# Side-chain changes in an antibody Fv modelled against PCu(A)C

The target is the copper chaperone PCu(A)C from Oceanospirillaceae.

Target sequence: MKKLITLLSALTLSVSVFAEVEVNHPYARAVPPGQPNSAAFMMLKNHSSDAVALTSAESSVAKAVELHTHTQADGVMKMRRISEIDIAANTTVELKPGGHHIMLIGLNRNLAIDETIDLKLNFNDGSSQQLEVKVQDVMTAMSKKHSH

Starting Fv, numbered sequentially along each chain: VH: QVQLVQSGAEVKKPGSSVKVSCKASGGSFSDFAYGWVRQAPGQGLEWVGSVIAKDGKTNYARKFQGRVTITADKSSNIAYMELTSLRFEDTAVYYCAREMGYEYEGVIFNFGSALAVWGQGTTVTVSS VL: QSALTQPPSASGSPGQSVTISCTGTYNDVKYLSAVSWYQQHAGKVPKLMIFEVGVRFSGVPDRFSGSKSGNTASLTVSGLQAEDEADYYCSSYDYRNKRYVFGGGTKLTVL

Modelled complex:
Amino acid sequence: MKKLITLLSALTLSVSVFAEVEVNHPYARAVPPGQPNSAAFMMLKNHSSDAVALTSAESSVAKAVELHTHTQADGVMKMRRISEIDIAANTTVELKPGGHHIMLIGLNRNLAIDETIDLKLNFNDGSSQQLEVKVQDVMTAMSKKHSH
Amino acid sequence: QVQLVQSGAEVKKPGSSVKVSCKASGGSFSDFAYGWVRQAPGQGLEWVGSVIAKDGKTNYARKFQGRVTITADKSSNIAYMELTSLRFEDTAVYYCAREMGYEYEGVIFNFGSALAVWGQGTTVTVSS
Amino acid sequence: QSALTQPPSASGSPGQSVTISCTGTYNDVKYLSAVSWYQQHAGKVPKLMIFEVGVRFSGVPDRFSGSKSGNTASLTVSGLQAEDEADYYCSSYDYRNKRYVFGGGTKLTVL
Repeated sequence: MKKLITLLSALTLSVSVFAEVEVNHPYARAVPPGQPNSAAFMMLKNHSSDAVALTSAESSVAKAVELHTHTQADGVMKMRRISEIDIAANTTVELKPGGHHIMLIGLNRNLAIDETIDLKLNFNDGSSQQLEVKVQDVMTAMSKKHSH
Repeated sequence: QVQLVQSGAEVKKPGSSVKVSCKASGGSFSDFAYGWVRQAPGQGLEWVGSVIAKDGKTNYARKFQGRVTITADKSSNIAYMELTSLRFEDTAVYYCAREMGYEYEGVIFNFGSALAVWGQGTTVTVSS
Repeated sequence: QSALTQPPSASGSPGQSVTISCTGTYNDVKYLSAVSWYQQHAGKVPKLMIFEVGVRFSGVPDRFSGSKSGNTASLTVSGLQAEDEADYYCSSYDYRNKRYVFGGGTKLTVL
């Protein structure tokens, strides 16, 4: 009885929750040769009834990967590290130029259009997603669509 | 607040040279790149070239190669544009502009994207 | 030769939306990856409105928006107001050659 119930509970937990966050339209910004940094953008849709947070990311193309926000003053875009990006239950968060984004710091190769980079996303629920992300021009049109 | 103040209007003869100055105030001069854009009467905007104040590296539009010299003097916070062998079609308002800066951990990075802060313009008239 | 093509004019009534296009060529500006938009009122200096395709410059109202599809960038002005009457220029930065290119400009008339 206890062993069967424990086994059933373990099987139930092992089948639960693939990544609760759906990643849509991920891309990395193409940058000129010699630029030390770039960024990655995407839409993060939380399908669960619980809030989830993106806490870190990793890529082999950069010495460090950080979560950032930005402000503007006097013709300067100021980028600041943040510890996490919160994704409320049943919502979508957009990582975009001029918003929250993933910063690729200390690039070890050029990021040319149509190349692919690895990007791993880690969430506070212990889940992760490994992505292959295409290098593209800045794409803001898709992120400006109105909600219906 | 950042301001760019340019030198006054110039009247020049064909074949001569003009040197326009652009003094920056209210910010760090050496952290930025400075572009020059001209506008002939009734015409659109035309990029002439730019300079990175930190190291003096320049890029010029192809049509101005060999006639333009753009410099930055970090000690005075002044960018200059000199245009030689003047022609009638060089008659224009010449603007200086500071490029958009990107700051991370107190360091400003320059990788051209846009011209964020504009000077008032300098009218250069080439006439005989 | 590189060029950015804009319509010479556009118009709309107050409260409506107007979209201004900016199309590059394959030779020098085929990607339009760092597109910016400038507003110039008659007799005034240009003012940056949008950079990096769709990022609004500080202080620009959210009724100004930018987008890109393929080799064409677009500036949309919604909720059109009388003070939006001006010339609008697109520009792109060519990373390969490290140069700017401007479009020919669009005169926006508010009817």

All structures and binding outcomes described here are computational estimates, and none has been measured.

## Light-chain loops and heavy-chain CDR-H3

The first variant changes light-chain Val53 to Ile and Phe57 to Ile, and predicted binding is unchanged. Ile53 rests against target Val138 and Met142, where valine only grazed Val138. Ile57 gives up the ring's contact with target Gly75, and nearby packing on target Gln72 loosens. These effects may cancel, and the starting design remains the best so far.

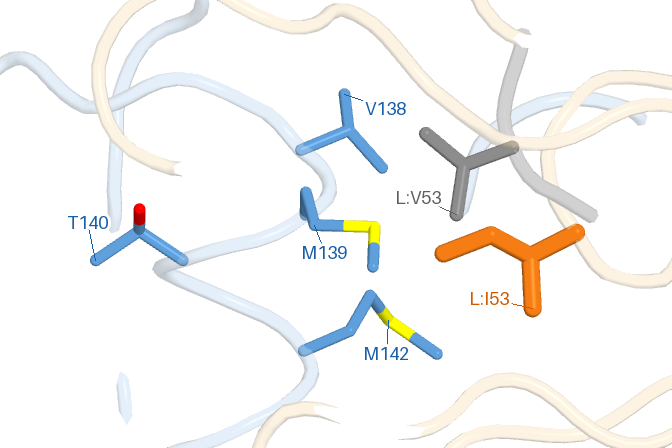
Light-chain Val53 to Ile near target Val138 and Met142, with the old side chain gray, the new one orange and target residues blue. Only one of the repeated predictions is pictured each time, with dashes for its possible hydrogen bonds; only those that persist from model to model count as bonds in the text.

Changing heavy-chain Tyr104 to Arg and Phe109 to His leaves predicted binding about the same. Tyr104 hydrogen-bonds to target Glu66 and lies against His68, Met79 and Ile105, whereas arginine keeps only Met79. His109 loses phenylalanine's contact with target Pro36. The Fv shifts and heavy-chain Ile108 reaches target Val76, but the contacts do not explain why the losses cost so little. Neither change is kept.

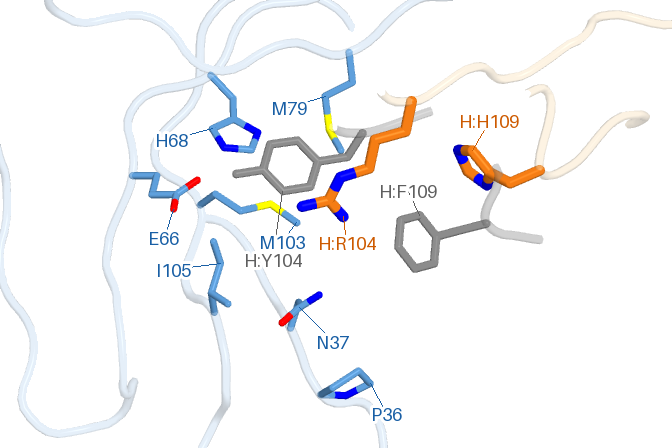
Heavy-chain Tyr104 to Arg and Phe109 to His, with target Pro36, Glu66, His68 and Met79.

With light-chain Tyr31 to Arg and Tyr95 to Val, predicted binding is improved. In CDR-L3, Val95 meets both Val31 and Pro32 of the target, where tyrosine met only the proline, so a compact hydrophobic group may fit this loop better. Arg31, in CDR-L1, brings a positive charge near target Asp137 but, like tyrosine, only skims it. Light-chain Lys68 also gains a hydrogen bond to the backbone of target Val138. This variant becomes the best design so far.

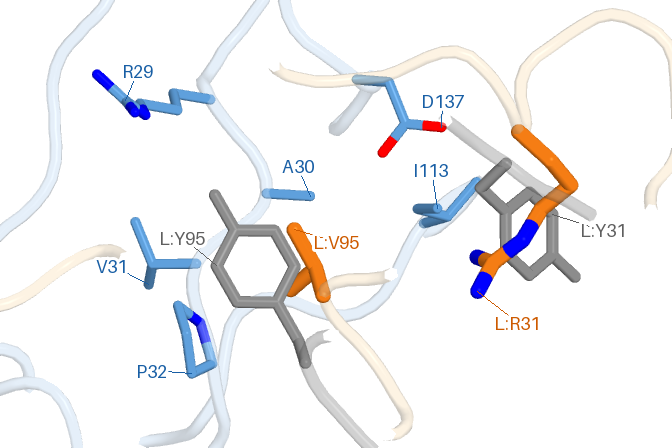
Light-chain Tyr95 to Val and Tyr31 to Arg, with target Val31, Pro32, Ile113 and Asp137.

Heavy-chain Val117 to Ser with light-chain Gly54 to His gives a predicted loss. Ser117 drops a faint contact with target Asp74. His54, in CDR-L2, leans on target Lys96 and hydrogen-bonds to the Pro97 backbone, where glycine had no steady contact. However, light-chain Val55 leaves target Pro97 and light-chain Ser58 stops packing against target Gln72, suggesting that the added bulk displaces its neighbors. Both changes are dropped.

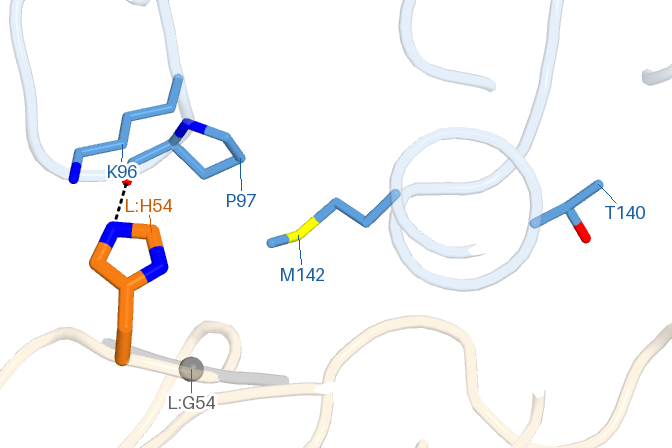
Light-chain Gly54 to His beside target Lys96 and Pro97.

Light-chain Ser33 to Val with Val55 to Ile produces a large predicted loss. Valine lacks the hydroxyl with which Ser33 hydrogen-bonds to target Asp137. Ile55 adds target Met77 to the existing Pro97 and Gly98 contacts, but the Fv moves and CDR-H3 loses contacts with target Val31, Gln35 and Asn37. Either change could cause the shift, and neither is retained.

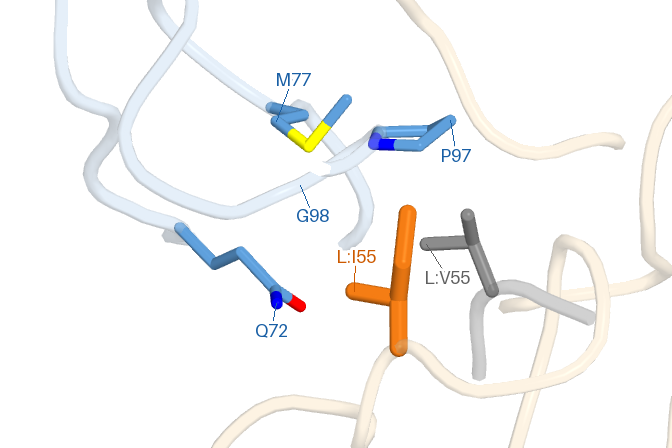
Light-chain Val55 to Ile among target Gln72, Met77, Pro97 and Gly98.

## CDR-H3 along the target strands, and the flanking light chain

Heavy-chain Gly101 to Ser with Ala114 to Gly yields a predicted gain. Ser101 keeps glycine's backbone hydrogen bonds to target Gly75 and Met77, and position 114 makes no steady contact in either form. Nearby, heavy-chain Tyr102 gains packing on target Met79, Tyr104 on target Glu66 and Phe111 on target Asn37. The benefit is probably indirect, perhaps through the loop's shape, since serine restricts the backbone more than glycine. The pair is carried forward in the new best design so far.

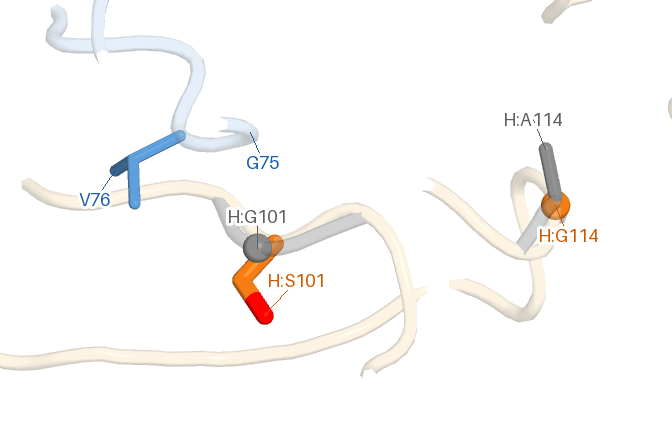
Heavy-chain Gly101 to Ser and Ala114 to Gly, with target Gly75 and Val76.

Predicted binding is reduced when heavy-chain Phe111 changes to Tyr and light-chain Ser33 to Ala. Phe111 covers target Arg29, Val31, Gln35, Asn37 and Ser38, and tyrosine loses Gln35 and Asn37, possibly because its hydroxyl repositions the ring. Alanine, like valine earlier, cannot form the hydrogen bond to target Asp137. The variant is set aside.

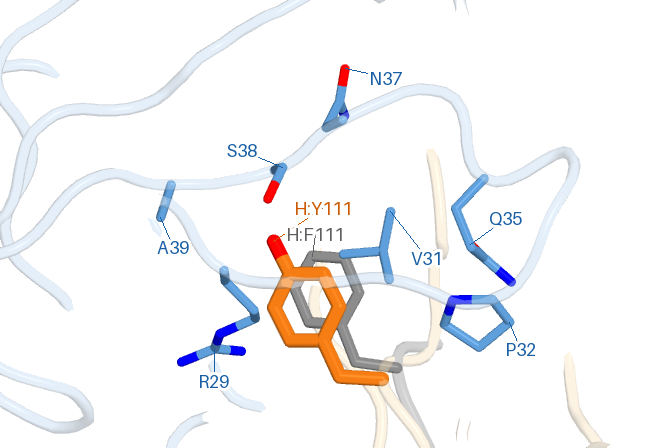
Heavy-chain Phe111 to Tyr, with target Arg29, Val31, Gln35, Asn37 and Ser38.

Heavy-chain Glu103 to Tyr with light-chain Glu52 to Tyr greatly reduces predicted binding. The Glu103 backbone pairs with target Met77 and Met79, while Glu52 forms a salt bridge with target Arg29 and touches Pro97. With the tyrosines, the Fv cannot be placed reliably on the target, so their contacts are unknown. The lost salt bridge or the bulk of the rings could be responsible. Both glutamates stay.

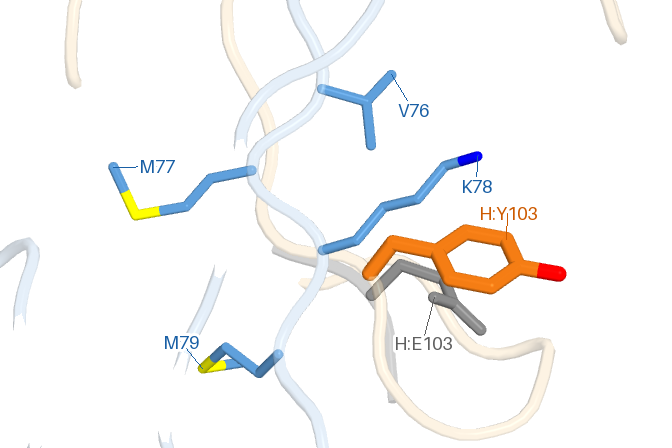
Heavy-chain Glu103 to Tyr beside target Val76, Met77, Lys78 and Met79.

A predicted loss follows heavy-chain Asn110 to Gln with light-chain Leu32 to Tyr. The longer glutamine loses the backbone hydrogen bond between position 110 and target Gln35. Tyr32, like leucine, stays at the fringe near target Asp137. Heavy-chain Phe109 leaves target Met79 and Met103, and heavy-chain Glu105 approaches the like charge of target Glu66, which suggests a less favorable seating of CDR-H3. The changes are discarded.

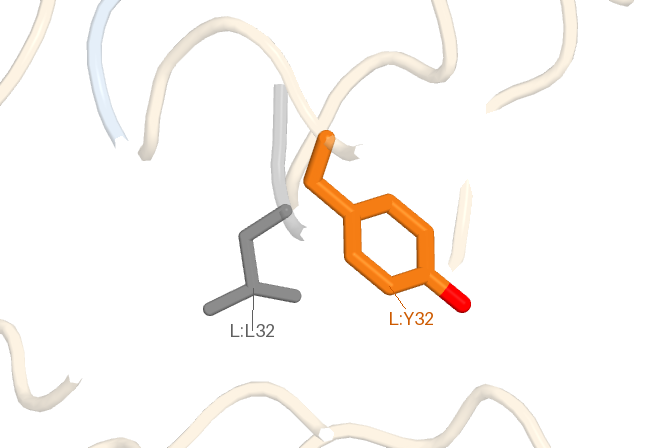
Light-chain Leu32 to Tyr, with no target residue close enough to be drawn.

Changing light-chain Val55 to Ala and Arg56 to Asp reduces predicted binding. Alanine hardly reaches target Pro97 and Gly98, against which valine sits closely. Asp56 preserves the backbone hydrogen bond to target Gln72, so thinner packing is the visible cost, although the charge reversal may also matter. The best design so far stands.

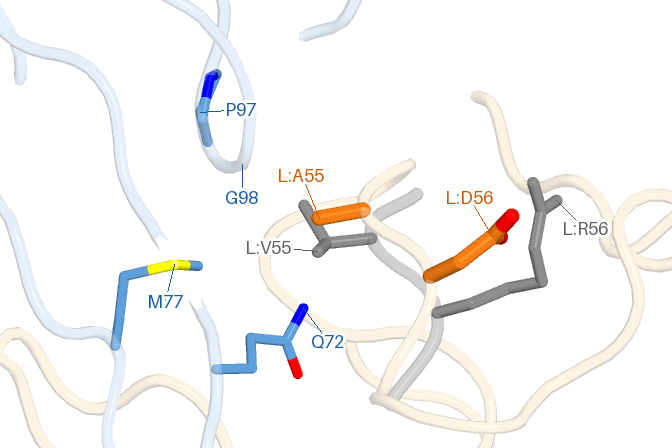
Light-chain Val55 to Ala and Arg56 to Asp, with target Gln72, Pro97 and Gly98.

Reverting heavy-chain Ser101 to Gly and light-chain Arg31 to Tyr brings a large predicted loss. Gly101 retains the backbone hydrogen bonds, but heavy-chain Tyr102 and Tyr104 come off target Met79, and Tyr104 no longer packs against target Glu66. Tyr31 loses arginine's faint contacts with target Ile113 and Asp137. The pattern is consistent with serine steadying CDR-H3, though it does not separate the two changes. Neither reversion is kept.

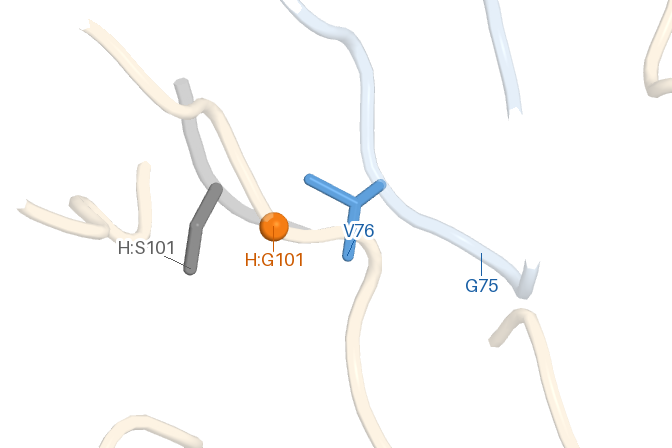
Heavy-chain Ser101 to Gly beside target Gly75 and Val76.

## The target surface around Pro32 and the loops that meet it

With heavy-chain Phe111 to Val and light-chain Tyr93 to Phe, predicted binding is reduced. Val111 keeps target Arg29 and Gln35 and picks up Pro32, but loses Val31, Asn37 and Ser38. It is probably too small to cover this patch. Position 93 only brushes target Pro32, with or without its hydroxyl. The variant is not adopted.

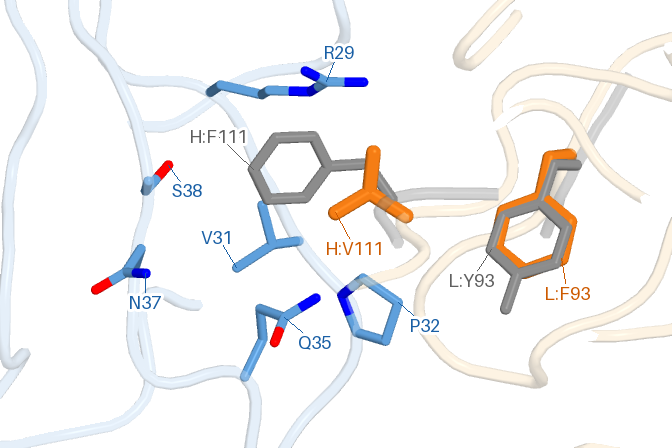
Heavy-chain Phe111 to Val and light-chain Tyr93 to Phe, with target Arg29, Val31, Pro32 and Asn37.

Heavy-chain Ser101 to Ala with light-chain Arg31 to Tyr gives a predicted loss. Both positions keep their contacts, but heavy-chain Phe111 leaves target Gln35 and Asn37, and light-chain Ser33 loses its hydrogen bond to target Asp137. This variant differs from the double reversion only at position 101 and loses less, suggesting that even a methyl group serves better there than glycine. Ser101 and Arg31 remain.

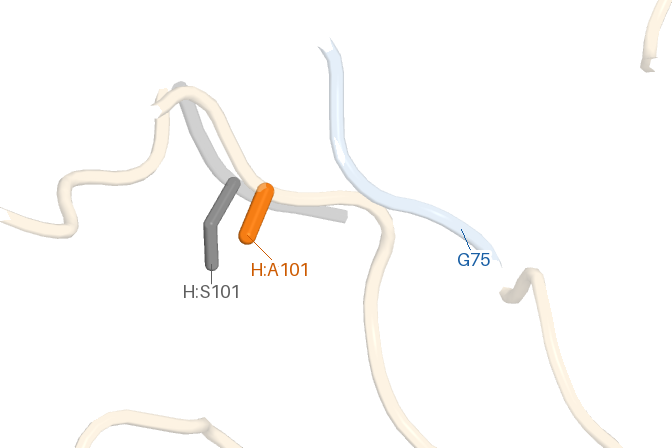
Heavy-chain Ser101 to Ala beside target Gly75.

Predicted binding is unchanged by light-chain Arg31 to Asn with Lys98 to Leu. Asn31 stays in marginal contact with target Asp137. Leu98 still lies against target Pro32 but lacks lysine's hydrogen bond to the Pro33 backbone. Neither positive charge therefore appears essential, and the best design so far is retained.

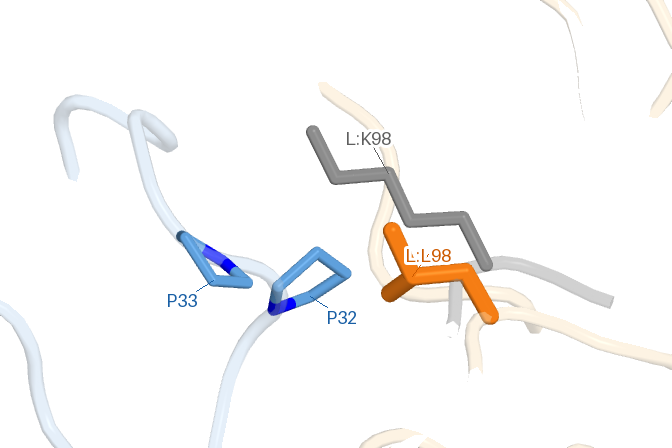
Light-chain Lys98 to Leu beside target Pro32 and Pro33.

Heavy-chain Phe111 to Trp with light-chain Phe57 to Pro improves predicted binding. Tryptophan keeps phenylalanine's contacts, extends to target Ala39 and Met103, and hydrogen-bonds to the Asn37 backbone. Its broader ring and indole NH plausibly suit this partly polar patch. Pro57 gives up target Gly75 and only grazes Gln72, as isoleucine did. The contacts point to tryptophan, but the changes are not tested separately. Both are kept.

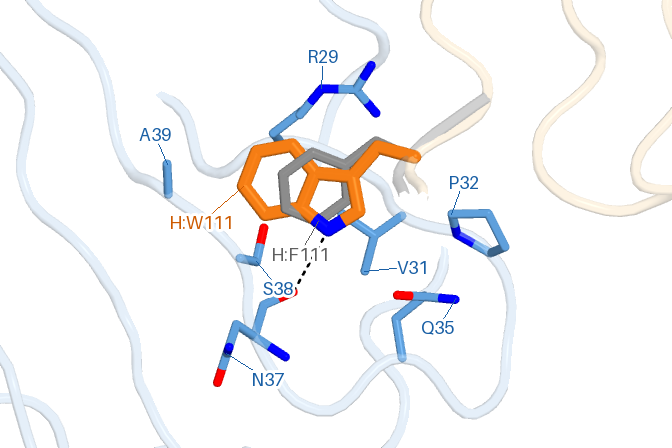
Heavy-chain Phe111 to Trp, with target Arg29, Val31, Gln35, Asn37, Ser38 and Ala39.

## The resulting interface

This last variant is the best overall, with a confidently modelled interface and a large predicted gain over the start. It carries heavy-chain Ser101, Trp111 and Gly114, and light-chain Arg31, Pro57 and Val95.

Final sequence: VH: QVQLVQSGAEVKKPGSSVKVSCKASGGSFSDFAYGWVRQAPGQGLEWVGSVIAKDGKTNYARKFQGRVTITADKSSNIAYMELTSLRFEDTAVYYCAREMSYEYEGVIFNWGSGLAVWGQGTTVTVSS VL: QSALTQPPSASGSPGQSVTISCTGTYNDVKRLSAVSWYQQHAGKVPKLMIFEVGVRPSGVPDRFSGSKSGNTASLTVSGLQAEDEADYYCSSYDVRNKRYVFGGGTKLTVL

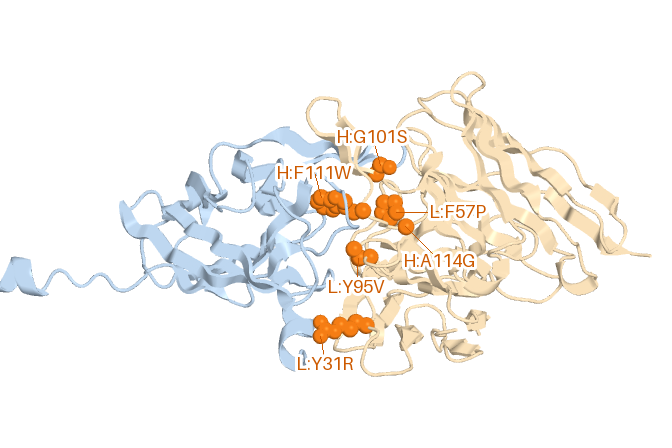
The final complex, with the target pale blue, the Fv pale orange and side chains that differ from the start as orange spheres.

The predictions favor a CDR-H3 whose backbone at heavy-chain positions 101 and 103 pairs with target Gly75, Met77 and Met79, with serine at 101 and aromatic neighbors against the methionines. Heavy-chain position 111 appears to want a large aromatic, best of all tryptophan, across the patch from target Arg29 to Ala39, with Asn110 beside it bonding to target Gln35.

On the light chain, the favored designs place valines at 95 and 55, against target Pro32 and Pro97 respectively, a small hydroxyl at 33 for target Asp137, and an acid at 52 for target Arg29. Light-chain positions 57 and 98 seem more tolerant.

Because changes come in pairs, individual preferences remain inferences. The predictions argue against glycine at heavy-chain 101, valine or tyrosine at heavy-chain 111, and tyrosines replacing heavy-chain Glu103 and light-chain Glu52 together. They also disfavor removing the light-chain Ser33 hydroxyl, resizing light-chain Val55 or adding bulk at light-chain Gly54.